Shaping a minibinder for a bacterial PTS IIA component

A histidine set in a strand, with hydrophobic side chains nearby, marks the site on this target, the IIA component of a glucose-subfamily phosphotransferase system (PTS) from Actinomycetes, or possibly one domain of it. All structures and outcomes here are computed, so any statement about binding is a prediction.

Target sequence: MFGFNKTTIDLHAPFDGTVIPVNEVPDPVFAQAMVGDGFALIPDETSDVIEVCAPADGKLVKVFNTLHAFALVTPEGLEVLVHIGLDTVELKGEGFTALAAVGDSVMVGQPIIRVDAAALRGRGTQLTTPVVMTNKKQIGRMKVSAGPANSGAHACTVTMA

Starting binder, 63 residues: QSNFNISPEELKEMLEKALEEAKKAKSDEEKWQRVKAVAKEFGYPGLASSALPYVHVQEGLNQ

Predicted complex (target, then binder):
Amino acid sequence: MFGFNKTTIDLHAPFDGTVIPVNEVPDPVFAQAMVGDGFALIPDETSDVIEVCAPADGKLVKVFNTLHAFALVTPEGLEVLVHIGLDTVELKGEGFTALAAVGDSVMVGQPIIRVDAAALRGRGTQLTTPVVMTNKKQIGRMKVSAGPANSGAHACTVTMA
Amino acid sequence: QSNFNISPEELKEMLEKALEEAKKAKSDEEKWQRVKAVAKEFGYPGLASSALPYVHVQEGLNQ
């Protein structure tokens, strides 16, 4: 049993933007990994609408009632939360449309939530989007691939504990 | 730059209180109002929105 290779899972950018490590999010709850460890994506200023896609293959296990966040579990059991923007629970669902439902099997690049980014930017909403692994006991190692990324591009590699 | 001057110890205390209060809630709206009240009592009303996902994670995302 010794010398066993550990399972490695790739996480992907949920939309076009810039990948940063989670500790650079301008919110101390996310930055101190209190919700989970991972990365965040800063969206490009490119369109009025953003489709927020699944960052990994898995099963959609939560879509928050205010539609600003969703969670999935990968086939390996890794729990991943996508929290769209900061302070976005306060929008009470305005500007968000669900494109998938709890129980769905989803794939990398599959749209889950549509965002009226023009409307949110018009309100001054911070659109930095944490993508975090919420069960930190599952993480052995992780490496964030910081920098520009298109939707579906590799953003983070996780070696499970 | 972060505009929040909360220490790690105070942040942990606030989040644990938010979780304790959220467990008393009977609806998502009441949970949100209770989490907001805790953040305000600690002097960091701007952290309520990120404290809520912390609460959800601690309660389990499948609930």

The binder's first helix lies against target Val29 and Met34, its second reaches Val89, and its third crosses His83. Every change is made in the binder, and each design is compared with the parent, the best design so far.

What does valine in place of Ser50 do? Result: the design ranks far lower. In the third helix, the serine hydrogen-bonds to target Asp27 while resting against Val29 and Phe30. Valine is branched and has no hydroxyl, which may explain why no reliable binding arrangement emerges.

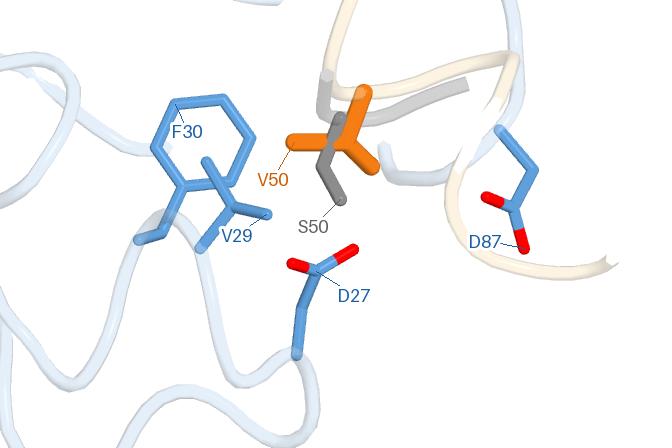
Valine in place of Ser50 near target Asp27, Val29 and Phe30, with the old side chain gray, the new one orange and target residues blue. These views use one predicted model apiece and draw its polar contacts as dashes; the text counts only contacts that most of the models share.

How does tyrosine in place of Leu11 fare? Result: it ranks higher and becomes the parent. This first-helix leucine touches target Val29 and Gln32, whereas the ring meets Pro28, Gln32 and Met34, perhaps covering the patch more broadly. Binder His56 also gains target Lys62, while binder Ser49 loses its hydrogen bond to Glu90.

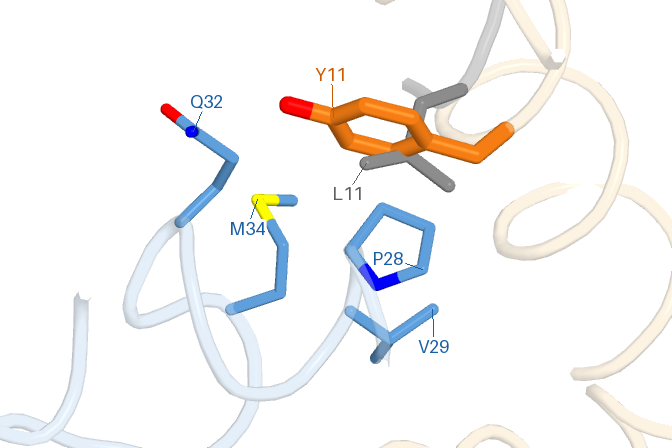
Tyrosine in place of Leu11, with target Pro28, Val29, Gln32 and Met34.

What about lysine in place of Tyr54? Result: the predicted effect is strongly negative. The third-helix tyrosine lies against target Met34, and with lysine the binder finds no dependable placement. A flexible, charged chain is probably a poor substitute for a ring beside methionine.

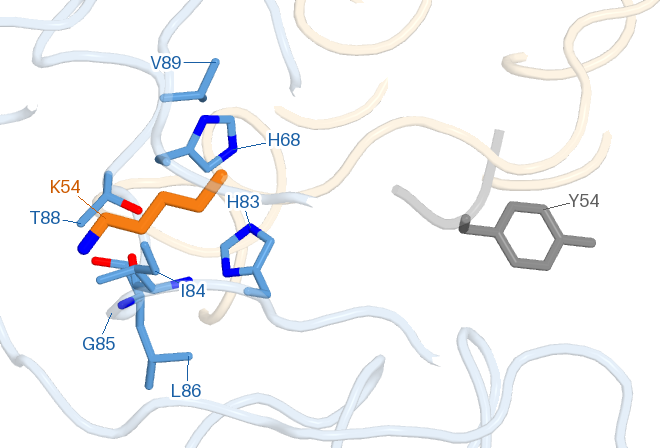
Lysine in place of Tyr54, overlaid on the parent's pose, with target His68, His83 and Val89.

What happens with tyrosine in place of Leu61? Result: the design ranks much lower. In the binder's tail, leucine touches target Ala71 and Thr134. Tyrosine keeps Ala71, adds Val61 and Lys62 and hydrogen-bonds to Thr134, but binder His56 and Asn62 lose their contacts with Lys62 and Val61. The ring may displace its neighbours.

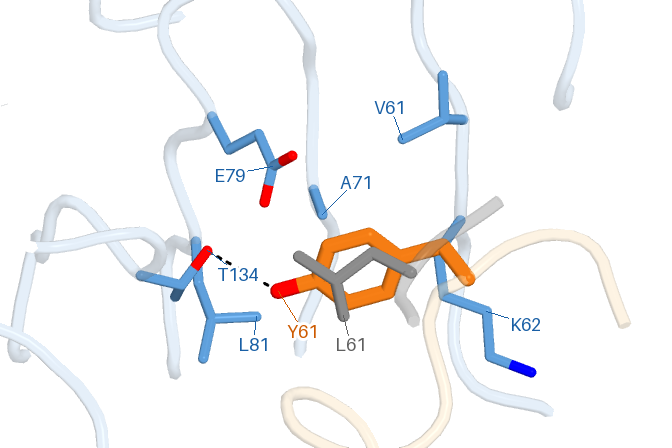
Tyrosine in place of Leu61, with target Val61, Lys62, Ala71 and Thr134.

Does asparagine in place of Asp28 matter? Result: the predicted effect is large and negative. This second-helix aspartate hydrogen-bonds to target Asn65, and the variant has no trustworthy docked position. Asparagine can also hydrogen-bond, so the contact alone does not explain the drop; the lost charge may matter.

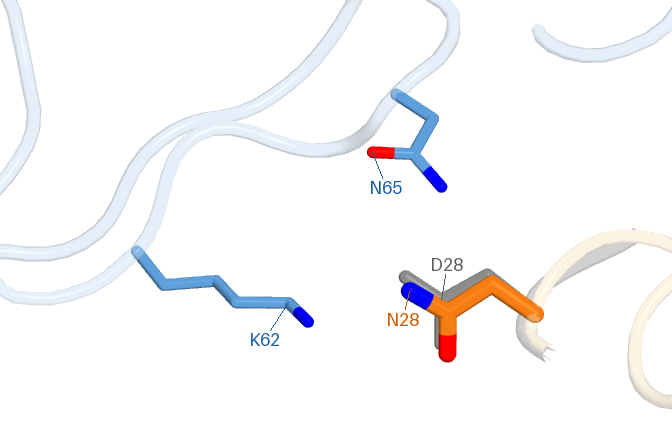
Asparagine in place of Asp28, overlaid on the parent's pose, with target Lys62 and Asn65.

Where does phenylalanine in place of Leu52 rank? Result: about level with the parent, which stays. The third-helix leucine touches target Val89, and the ring adds Phe64 and His68. That gain may be offset as binder Asp28 loses its hydrogen bond to Asn65 and binder His56 leaves Lys62.

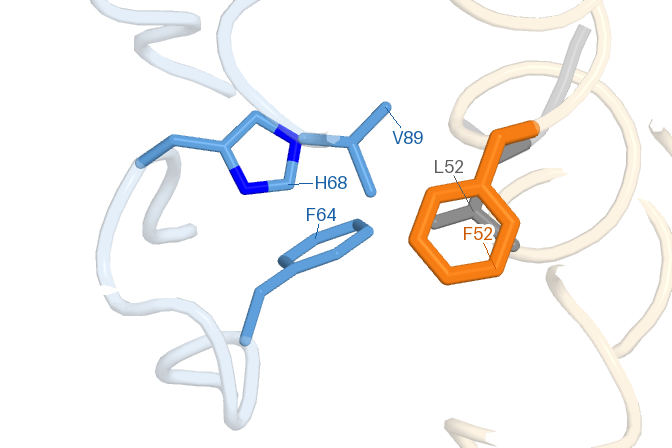
Phenylalanine in place of Leu52, with target Phe64, His68 and Val89.

What comes of histidine in place of Phe4? Result: the design ranks lower. From the binder's opening loop, phenylalanine rests on target Pro28, a typical pairing of aromatic ring and proline. The more polar histidine holds no lasting contact, and the binder's tail also loses target Ala71 and Val61.

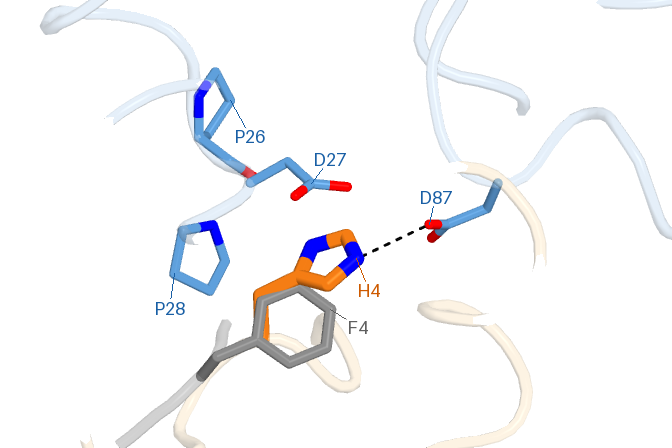
Histidine in place of Phe4, with target Pro26, Asp27 and Pro28.

And leucine in place of Tyr54? Result: the predicted effect is strongly negative. The tyrosine's contact with target Met34 gives way to an uncertain placement of the whole binder. Since lysine also ranks far lower, hydrophobicity alone seems insufficient, and tyrosine's shape or hydroxyl may be needed.

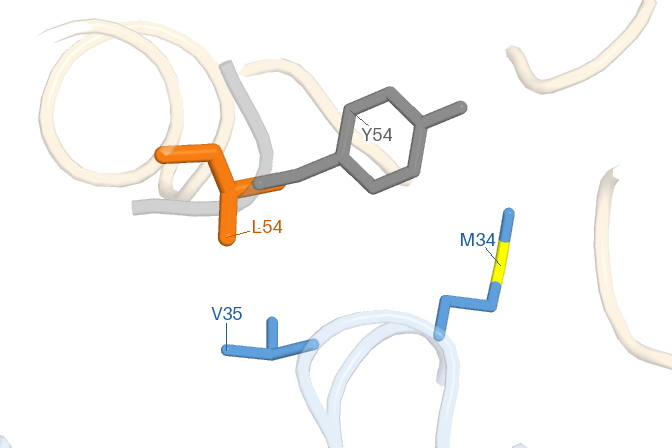
Leucine in place of Tyr54, with target Met34 and Val35.

What follows from tyrosine in place of Lys12, valine in place of Ser49 and phenylalanine in place of Ser50? Result: the design ranks far lower, with no convincing complex. In the parent, Lys12 touches target Met34, and the serines hydrogen-bond to the target's Asp87 backbone and Asp27, respectively. Losing both hydroxyls beside acidic residues is a plausible cause, but the changes cannot be separated.

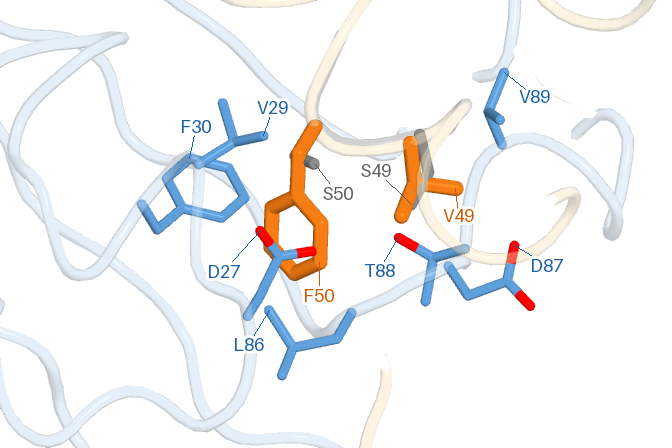
Valine in place of Ser49 and phenylalanine in place of Ser50, overlaid on the parent's pose, with target Asp27, Phe30 and Asp87.

What is the effect of tyrosine in place of Val57? Result: it ranks well below the parent. Valine, late in the third helix, sits against target Thr134. With tyrosine no clear binding position remains, suggesting too little room for a ring.

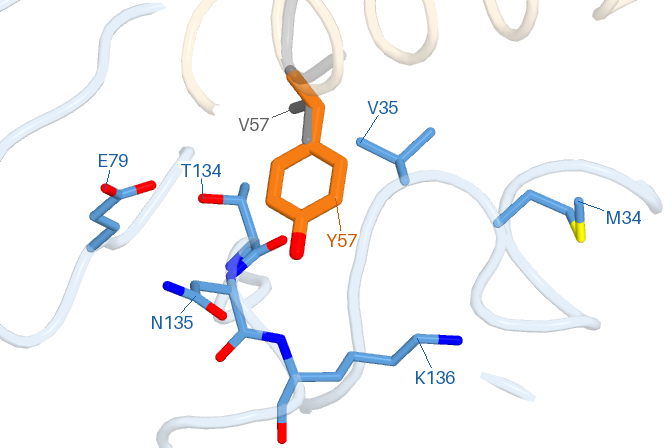
Tyrosine in place of Val57, overlaid on the parent's pose, with target Met34, Val35 and Thr134.

How do valine in place of Ser50, lysine in place of Leu61 and asparagine in place of Gln63 act together? Result: the predicted effect is strongly negative, and the docking is unreliable. The changes remove the hydroxyl that bonds to target Asp27, put a charge where leucine meets Ala71, and shorten a terminal residue that only grazes Lys62. The valine alone caused a large drop earlier, so little can be learned about the others.

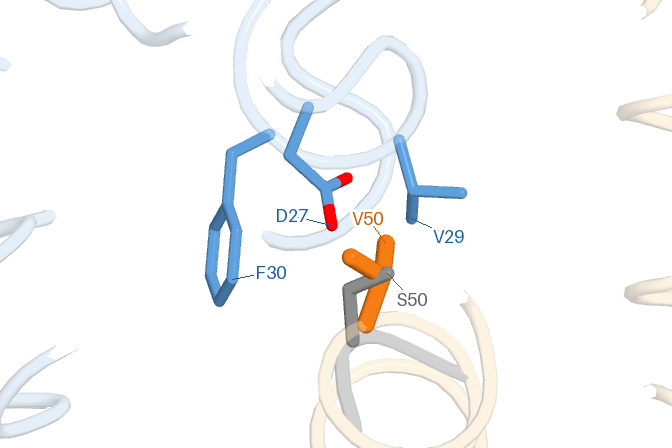
Valine in place of Ser50, overlaid on the parent's pose, with target Asp27, Val29 and Phe30.

What does methionine in place of Leu15 bring? Result: the design ranks much lower. Both side chains reach from the first helix to target Val29 and Met34, so the contacts leave the drop unexplained.

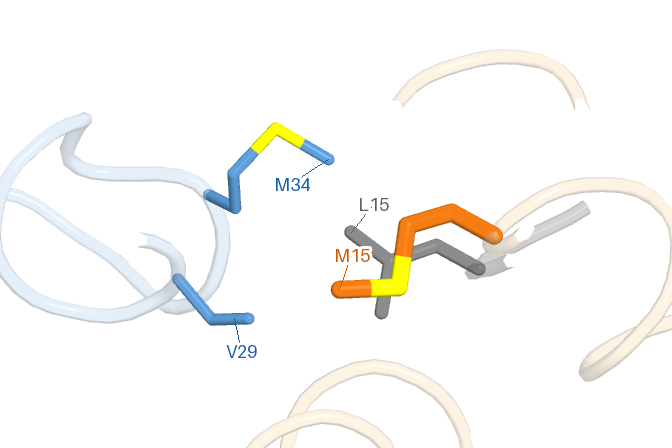
Methionine in place of Leu15, with target Val29 and Met34.

How does isoleucine in place of Leu52 compare? Result: the predicted effect is neutral, and the parent is kept. The side chain trades target Val89 for Phe64, while binder Glu29 gains a salt bridge to Lys92 and binder Pro53 touches Phe30. This position seems to accept varied hydrophobic shapes.

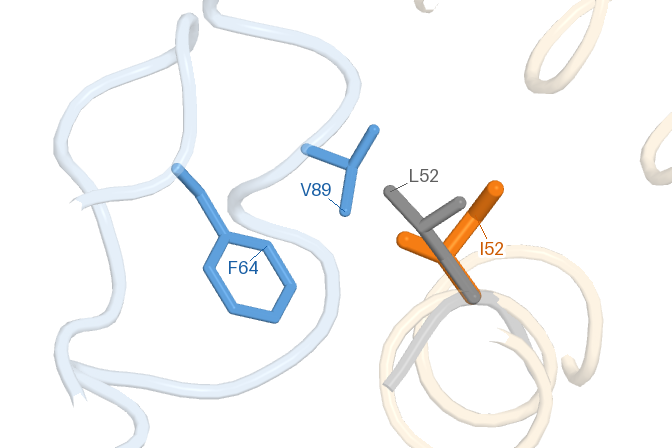
Isoleucine in place of Leu52, with target Phe64 and Val89.

What happens with methionine in place of Pro53? Result: the predicted effect is positive, making this the new parent. The third-helix proline touches target Val35, Phe64 and His83; methionine keeps these and reaches Leu81, probably filling the hydrophobic hollow better. Binder Leu61 moves from Thr134 to Phe64 and Leu81, and binder Glu29 pairs with Lys92. Binder Asp28 loses its hydrogen bond to Asn65, so that bond appears dispensable, and binder His56 leaves Lys62.

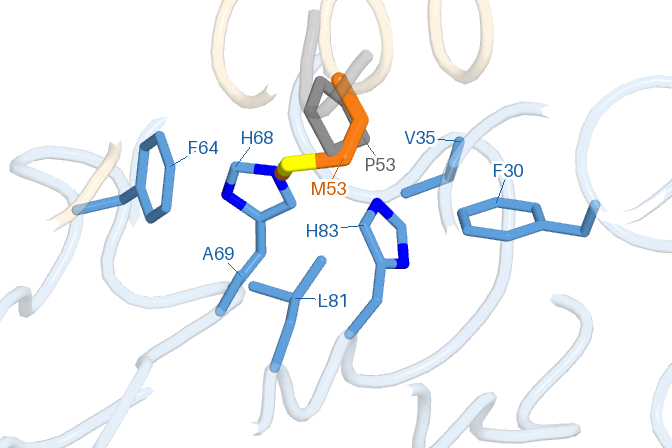
Methionine in place of Pro53, with target Val35, Phe64, Leu81 and His83.

What about phenylalanine in place of Gln1, leucine in place of Phe4 and tyrosine in place of Ser49? Result: the design ranks far lower. The binder shifts, with its first residue spreading from target Pro26 across Val25 to Pro28, and its fourth giving up Pro26 and Asp27 for Gln32 while keeping Pro28. Tyrosine loses the serine's contact with target Asp87, and binder Trp32 leaves Val89. No single change can be blamed.

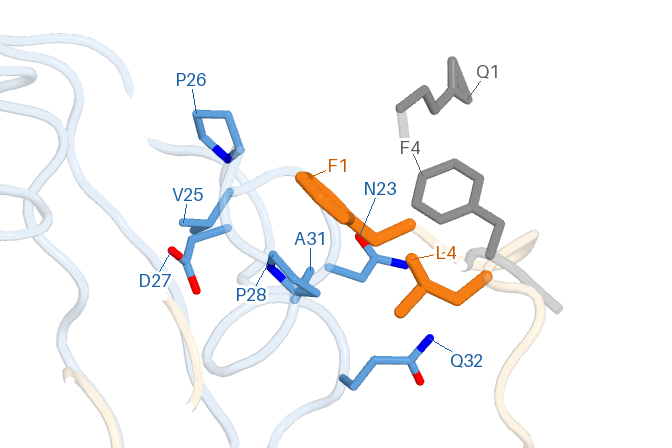
Phenylalanine in place of Gln1 and leucine in place of Phe4, with the old binder overlaid on the new pose, near target Val25, Pro26 and Pro28.

Where do leucine in place of Tyr11, phenylalanine in place of Trp32 and glutamine in place of Tyr44 lead? Result: the design ranks higher and takes over as parent. Tyr11 by now touches only target Gln32, and the restored leucine adds Pro28 and Val29. Phenylalanine keeps tryptophan's contacts with Val89 and Glu90, while binder position 44 stays clear of the target. Binder Lys36 gains a salt bridge to Glu90 as the one to Lys92 disappears. The credit belongs to the set.

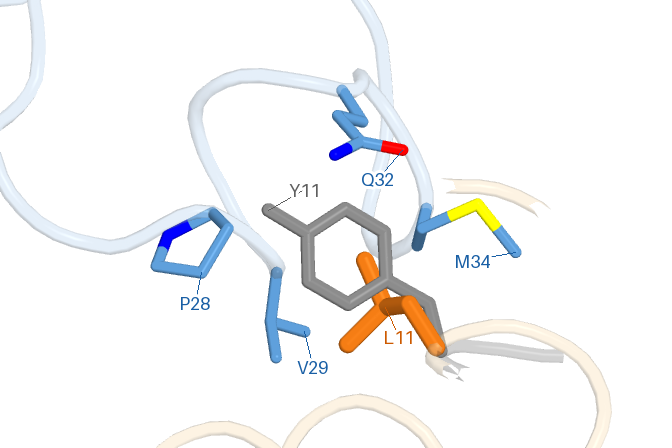
Leucine in place of Tyr11, with target Pro28, Val29, Gln32 and Met34.

What does phenylalanine in place of Val57 do? Result: the predicted effect is large and negative. The ring keeps target Thr134 and reaches Leu81, but binder Leu61 loses Phe64 and Leu81, and binder Asn62 loses Val61. As with tyrosine here, crowding is a likely reason.

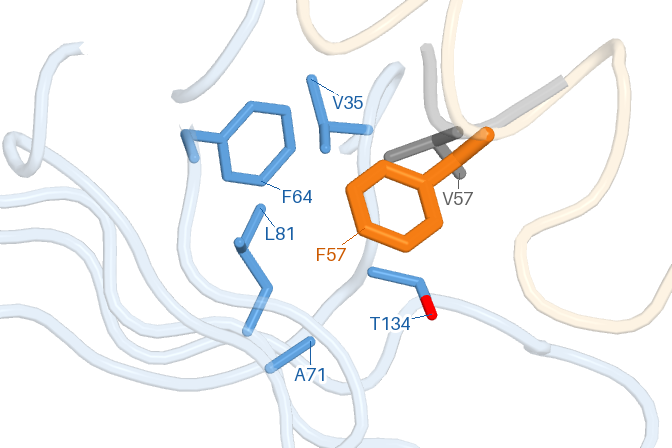
Phenylalanine in place of Val57, with target Phe64, Leu81 and Thr134.

How does isoleucine in place of Leu61 fare? Result: it ranks about the same, so the parent stays. Both side chains touch target Phe64, Ala71 and Leu81, consistent with their similar size and hydrophobicity.

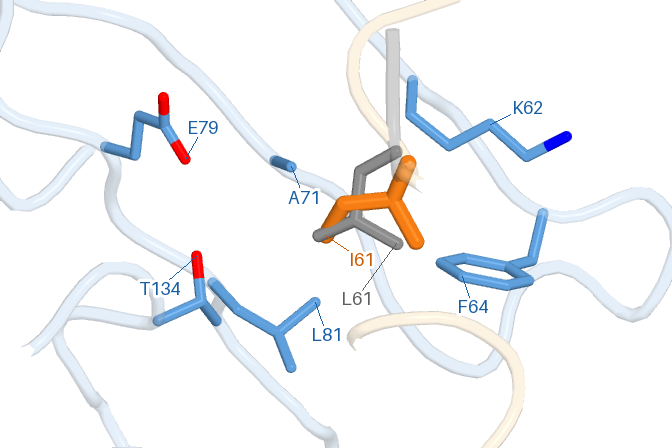
Isoleucine in place of Leu61, with target Phe64, Ala71 and Leu81.

The best design carries phenylalanine in place of Trp32, glutamine in place of Tyr44 and methionine in place of Pro53, with position 11 back to leucine. It ranks far higher than the start, and its interface is predicted with confidence.

Final binder: QSNFNISPEELKEMLEKALEEAKKAKSDEEKFQRVKAVAKEFGQPGLASSALMYVHVQEGLNQ

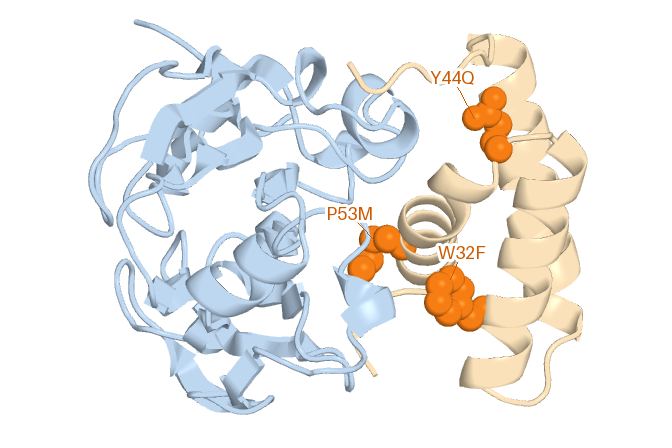
The final complex, with the target pale blue, the binder pale orange and side chains that differ from the start shown as orange spheres.

What does this target want from a binder? The predictions favor a long, flexible hydrophobic side chain at binder position 53, against target Val35, Phe64, Leu81 and His83, with compact valine at 57 and leucine or isoleucine at 61. Around target Pro28, Val29 and Met34, they favor binder Phe4, Leu15 and Tyr54, with leucine or tyrosine at 11 depending on the surrounding changes. Binder Ser50 supplies a small hydrogen-bond donor for target Asp27, and the best design meets target Val89 and Glu90 with Phe32 and Lys36. Binder position 52 tolerates several hydrophobic residues.

The predictions argue against rings at binder positions 57 and 61, against giving up Ser50 or Tyr54, and against even the mild swaps tried at Leu15 and Asp28. Added contacts seem worth little when neighbouring residues lose theirs.